The target is a hemerythrin-like domain-containing protein from Hyphomicrobiales.

Target sequence: MVARAHERKLRLCDALEAIADDLPSRVDPLLCLDVASSLLPMLRASHHFEEEIVFPAFAQTEQRERIVARLRAEHLEDECLAEDLSEALLAHGHGGPIANPEAFGYMLRAFFEALRRHIAFERDHLLPALTDGAG

Starting nanobody, numbered sequentially along its chain: EVQLVESGGGQVETGGSLRLSCQASGSIEDADALAWFRQRPGKEREFVATIFVELDVATYGSSVKGRFTISRDNAKSTVYLQMNSLKPEDTAVYYCYAWEDFVPSWGQGTQVTVSS

Co-folded model of the target and the binder:
Amino acid sequence: MVARAHERKLRLCDALEAIADDLPSRVDPLLCLDVASSLLPMLRASHHFEEEIVFPAFAQTEQRERIVARLRAEHLEDECLAEDLSEALLAHGHGGPIANPEAFGYMLRAFFEALRRHIAFERDHLLPALTDGAG
Amino acid sequence: EVQLVESGGGQVETGGSLRLSCQASGSIEDADALAWFRQRPGKEREFVATIFVELDVATYGSSVKGRFTISRDNAKSTVYLQMNSLKPEDTAVYYCYAWEDFVPSWGQGTQVTVSS
């Protein structure tokens, strides 16, 4: 379900925020490993579901097709940043230092804030349209 | 992950009807979405129909709207696709799909051939 996928992504956002709040020196390496193992696989699976099922069901007009095109671009951007974050989280989880805590914190916050906005847009506009479009 | 097995494919004349079944190895009541896709010759796999389970809403691709109906029987753990007014362009391998808790499951596919 789209709402359940959103809840899982929001829980990951909360975990990433907790990591960002604990920079520079209090970051739990086990939390980093846990998040690194799930972030990109979960994001890719969720994006696959949306792109294969939800977006086609939503994109019944030219305006909605343009919205879907933007959301697909956001998926690509989020996956790219998630790859970078996952590499850094994994390295710290295995004992590596956080080389630039300020830059890393910025990357974390940019990612989870963008993902939260993406989810809010889908919840407010995409989900209601699915029930409206069923008629 | 559940196993999905499609059946009911075959050859049918233009204007005819066919009913596809998809048997799941376990309960489909907890799925997030149940769907049918198809892959036409030389084309990428495309969306046909879905049930968003919790919303209890079915939606359809524009090329099949009004002709195809997706449904389910939770007691039999089965998803159906009723295909009416079939056209040669509906010729494809049809795939059953289930999504549960971030785990997609795909069937092996069943061939539907619509002859002129």

All structures and binding effects here are model predictions, not experimental results.

Does F52R, in CDR2, make this nanobody a better binder? No, it is predicted to be a worse one. The parent's F52 rests against the target's I53, V54, A57 and L130, while the variant cannot be placed reliably. This nonpolar patch probably has no way to accommodate a charge.

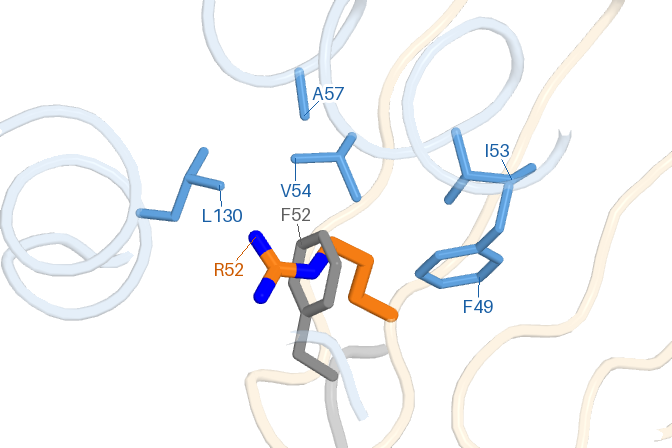
F52R near target F49, I53, V54, A57 and L130, with the old side chain gray, the new one orange and the target's residues blue. Each close-up shows one of several predicted models, with close polar atoms joined by dashes; some don't hold up in repeat predictions, and the text doesn't count them.

Is T50L, also in CDR2, an upgrade over the parent? No, it is a predicted downgrade. The binder's T50 touches the target's I53, and with leucine the pose becomes uncertain. The larger side chain may not fit, however well its chemistry suits an isoleucine.

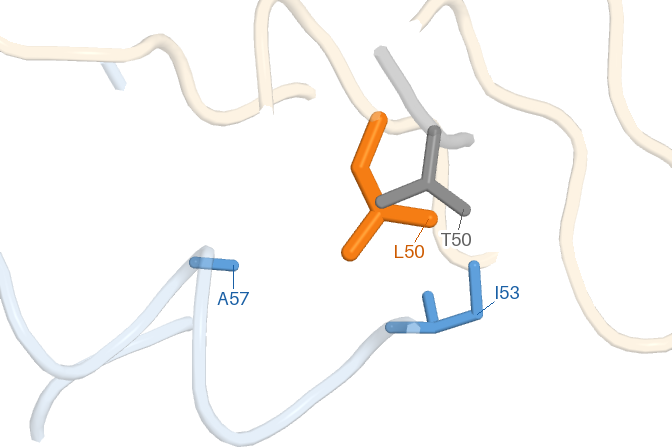
T50L beside target I53 and A57.

What's the verdict on A58M in CDR2 together with W99L in CDR3? Unfavourable, with weaker predicted binding. In the parent, A58 only grazes the target's A134, while W99 covers the target's A45, S46 and F49. The variant has no dependable pose. Losing the broad ring is a plausible cause, but this step cannot separate the substitutions.

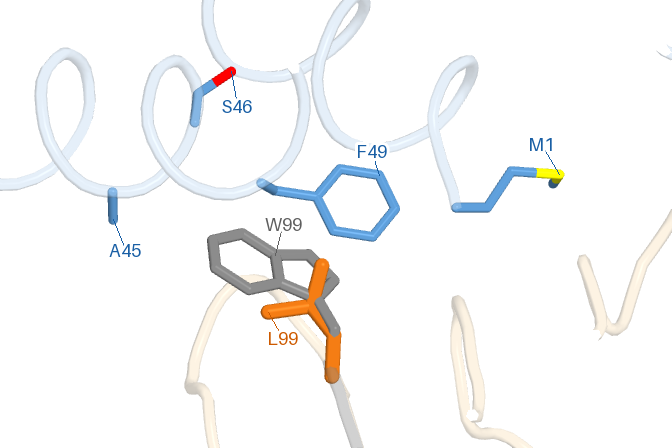
W99L, with the variant laid onto the parent's pose, near target M1, A45, S46 and F49.

Does F52E improve the binder? No, computed binding is weaker. Glutamate replaces the ring that meets the target's I53, V54, A57 and L130, and no trustworthy complex emerges. Both charges fare poorly here, suggesting that the patch needs a nonpolar partner.

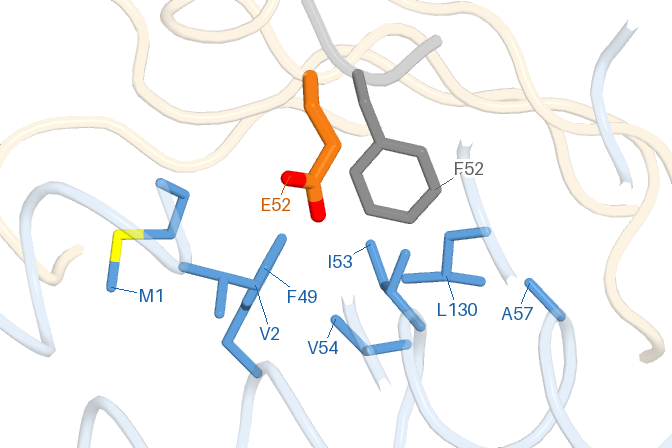
F52E near target M1, V2, F49, I53, V54, A57 and L130.

Is A33W, in CDR1, an upgrade? No, the model makes it a downgrade. The binder's small A33 sits against the target's F49, and tryptophan leaves the pose in doubt. There is probably too little room for its two rings.

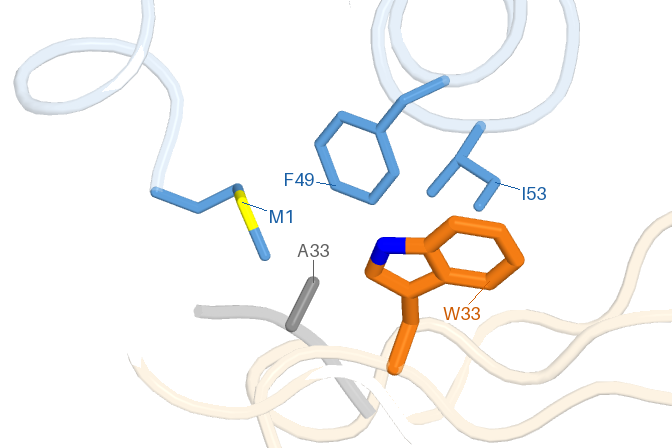
A33W beside target M1, F49 and I53.

What's the verdict on E54W, in CDR2? Neutral: predicted binding is about the same. The binder's E54 touches only the target's M1, whereas tryptophan also reaches A3, F49 and L127. Meanwhile, the binder's D32 loses its hold on M1, including a hydrogen bond to its backbone. The gains and losses may cancel, and the starting design remains the parent.

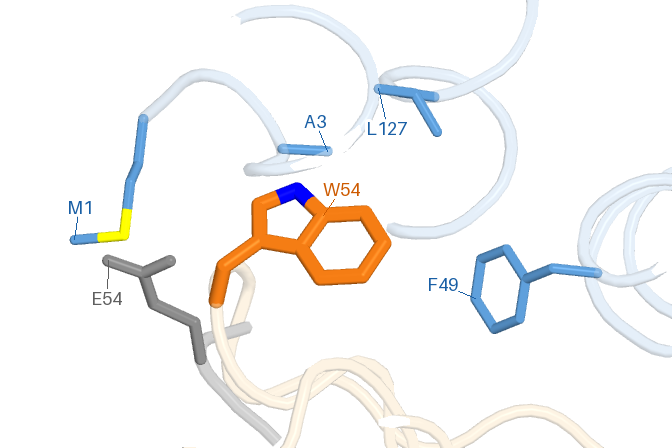
E54W among target M1, A3, F49 and L127.

Do D32Y in CDR1 and V57Y in CDR2 make a better binder? No, a worse one by prediction. The parent's D32 hydrogen-bonds to the backbone of the target's M1 and forms a salt bridge with its R4, while the binder's V57 touches target T131 and A134. With both tyrosines, the placement is unreliable. Either the lost charge or the added bulk could be responsible.

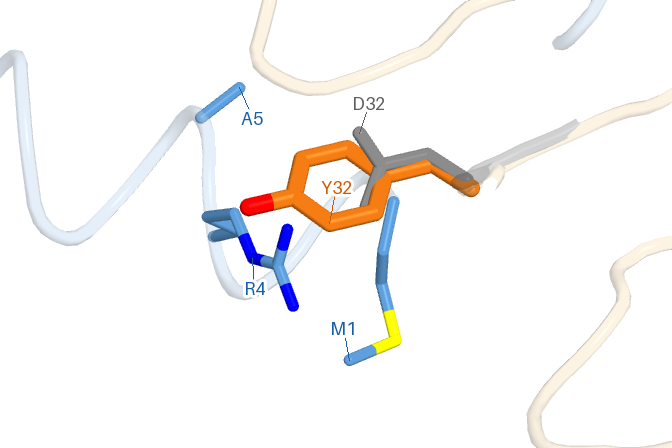
D32Y, with the variant laid onto the parent's pose, near target M1, R4 and A5.

Is D32E together with F102V, in CDR3, an upgrade? Yes, a large predicted upgrade, and the pair becomes the new parent. The binder's E32 keeps the salt bridge to target R4 and the contact with M1, gives up the backbone hydrogen bond, and reaches F49. Its F102 lies against target A5, R8, M42 and S46, whereas the smaller valine meets only A45.

Elsewhere, the binder's Y97 gains a hydrogen bond to target E52, and the binder's D101 loses its salt bridge with target R8. The nanobody seems to settle differently on the helices, though neither substitution can be credited alone.

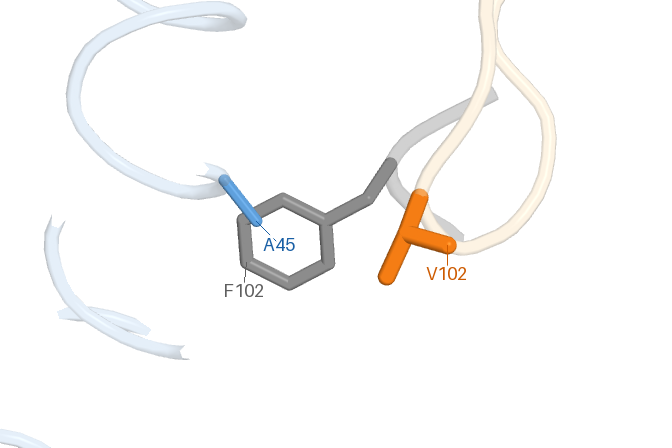
F102V beside target A45, with the old binder laid onto the new pose.

What's the verdict on W99F? Strongly unfavourable, with much weaker predicted binding. In this parent, W99 spans the target's H48 and F49, but phenylalanine keeps only F49. The binder's Y97 also loses its hydrogen bond to target E52. New contacts with target R4 and R8 apparently cannot compensate.

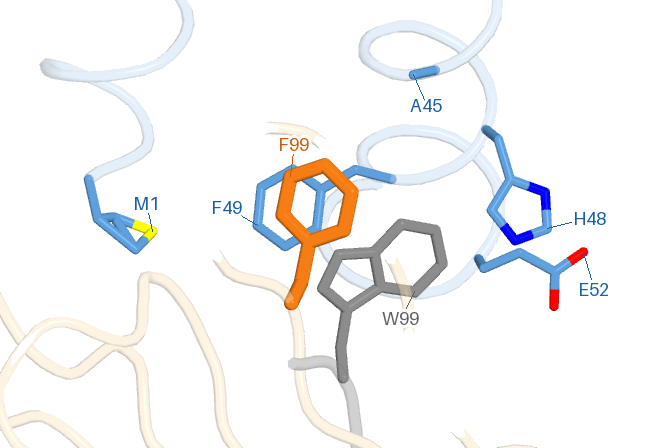
W99F near target M1, A45, H48, F49 and E52.

Does Y97R, in CDR3, make a better binder? No, it is predicted to be far worse. The binder's Y97 lies against target E52 and I53 and hydrogen-bonds to E52, while arginine yields no credible pose. Although it could in principle pair with the glutamate, it is probably a poor replacement for the rigid ring.

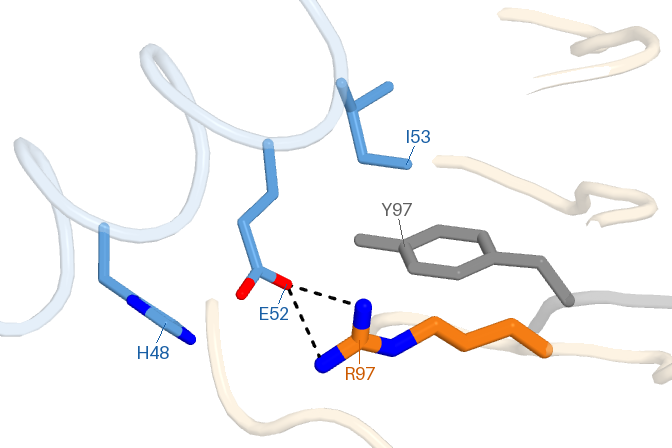
Y97R near target H48, E52 and I53.

Is Y97V an upgrade? No, it is a large computed downgrade. Valine makes no lasting contact with the target, and the binder's W99 takes up contact with target E52 and I53. Together with the previous step, this suggests that the position needs tyrosine's combination of reach, flat surface and hydroxyl.

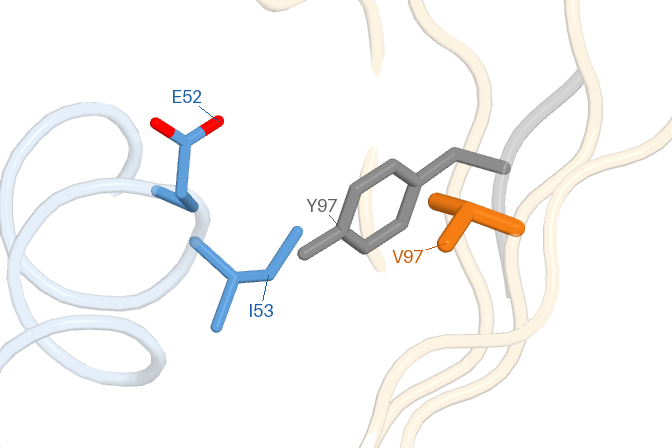
Y97V beside target E52 and I53.

What's the verdict on T50I with Y97Q? Very unfavourable: modelled binding falls sharply. Both original residues touch the target's I53, Y97 also bonds to target E52, and replacing them leaves the complex unresolved. Earlier changes at either position hurt on their own, so both may contribute.

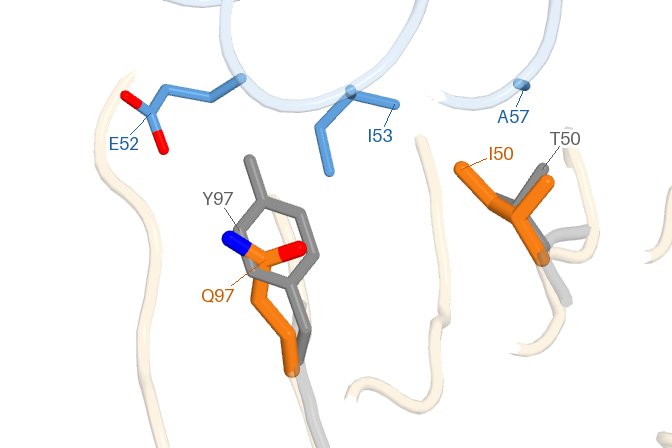
Y97Q and T50I near target E52, I53 and A57.

Do V57I and D101R, in CDR2 and CDR3, improve the binder? No, predicted binding is hardly different, and the parent stays. Isoleucine touches the target's T131 just as valine does. The binder's D101 now merely brushes target M1, and arginine finds no consistent partner, so little changes at the interface.

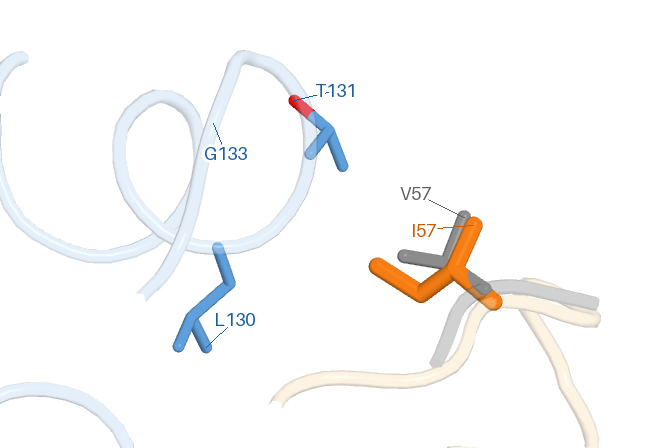
V57I near target L130, T131 and G133.

Is V102D an upgrade? Yes, it is a predicted upgrade and is carried forward. Aspartate keeps valine's contact with the target's A45 and adds a salt bridge to its R8. That arginine lost its acidic partner when D32E and F102V came in, and supplying another probably explains the gain.

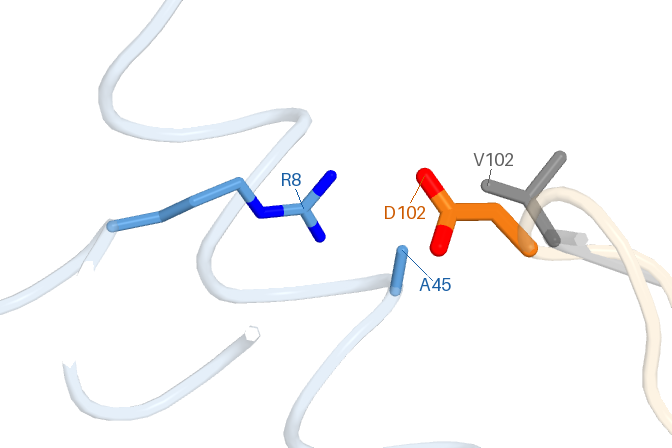
V102D beside target R8 and A45.

What's the verdict on P104Y, in CDR3? Unfavourable, with far weaker binding expected. Proline and tyrosine both touch the target's H48, but the variant loses the hydrogen bond from binder Y97 to target E52, along with contacts from binder A33 and F47 to target I53. Extra bulk, or the loss of proline's stiffness, may shift the binder, and new contacts with target R4, R8 and A45 do not rescue it.

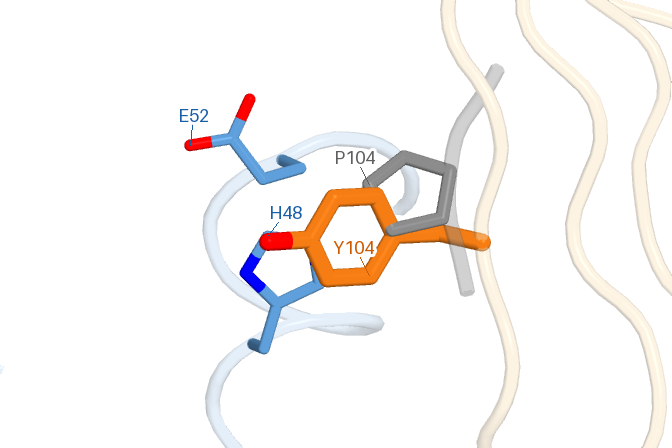
P104Y near target H48 and E52.

Does W99F make a better binder now that the parent carries D102? No, again a worse one in the model, though the drop is less steep. The smaller ring retains the target's F49 and loses H48, which supports the idea that tryptophan's breadth matters.

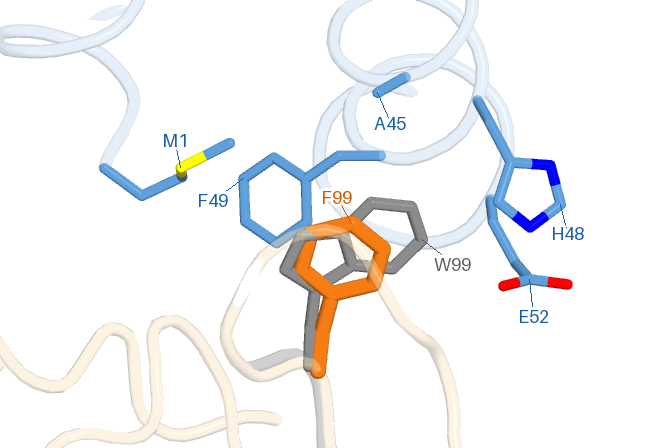
W99F near target M1, A45, H48, F49 and E52.

Is W99D an upgrade? No, it is a severe predicted downgrade. Aspartate still touches the target's F49 but misses H48. Binder F47 and T50 also lose target I53, and Y97 loses its hydrogen bond to target E52. A small, charged side chain seems ill suited to covering these two target rings.

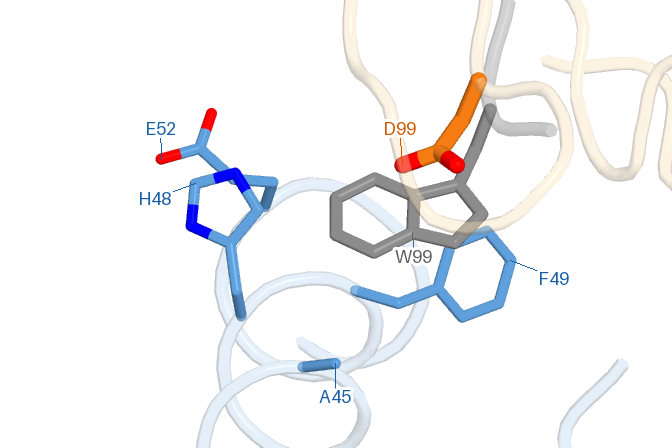
W99D near target A45, H48, F49 and E52.

What's the verdict on T59K, in CDR2? Favourable: predicted binding improves, and the substitution is kept. Threonine touches only the target's A57. Lysine retains that contact, extends to target L130 and G135, and hydrogen-bonds to the backbone of A129 and D132. Its amino group probably suits the carbonyls exposed where the helix ends, outweighing the contacts lost elsewhere with target E52 and I53.

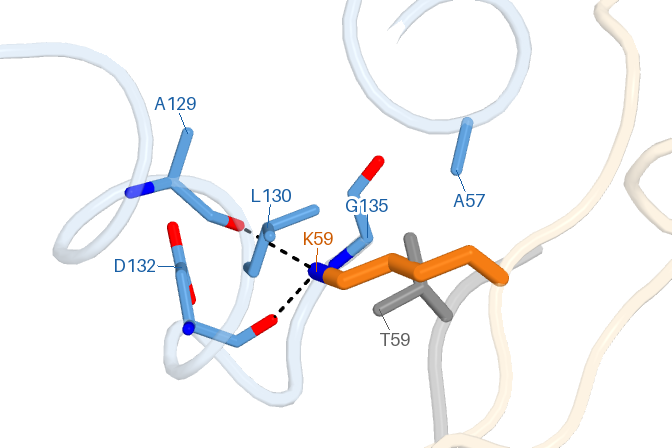
T59K among target A57, A129, L130, D132 and G135.

The best design overall carries D32E, F102D (by way of valine) and T59K. It is predicted to bind far better than the start, with a confidently modelled interface.

Final sequence: EVQLVESGGGQVETGGSLRLSCQASGSIEDAEALAWFRQRPGKEREFVATIFVELDVAKYGSSVKGRFTISRDNAKSTVYLQMNSLKPEDTAVYYCYAWEDDVPSWGQGTQVTVSS

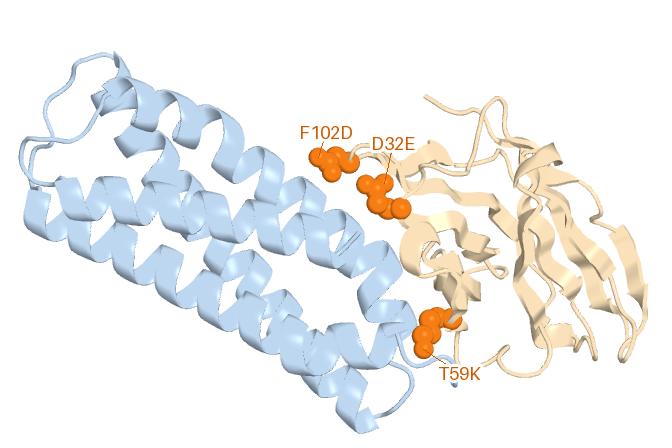
The whole final complex, with the target pale blue, the binder pale orange and the side chains that differ from the start as orange spheres.

The predictions favor an aromatic core against the target's helices. Binder F52 covers the nonpolar patch of I53, V54, A57 and L130, W99 spans target H48 and F49, and Y97 lies on target I53 while hydrogen-bonding to E52. Around them, the model prefers the compact A33, T50 and P104, with framework F37 and F47 adding contact along target E52, I53, P56 and A57.

At the edges, the predictions favor charges with specific partners: an aspartate at binder position 102 for target R8, and a lysine at 59 for the backbone near the target's C terminus. Binder E32 is retained, although in the final complex it touches target M1 and the salt bridge to R4 comes from binder E54. The changes to avoid, on these predictions, are a charge at binder position 52, a smaller side chain at 99, loss of the tyrosine at 97, and extra bulk at 33, 50 or 104.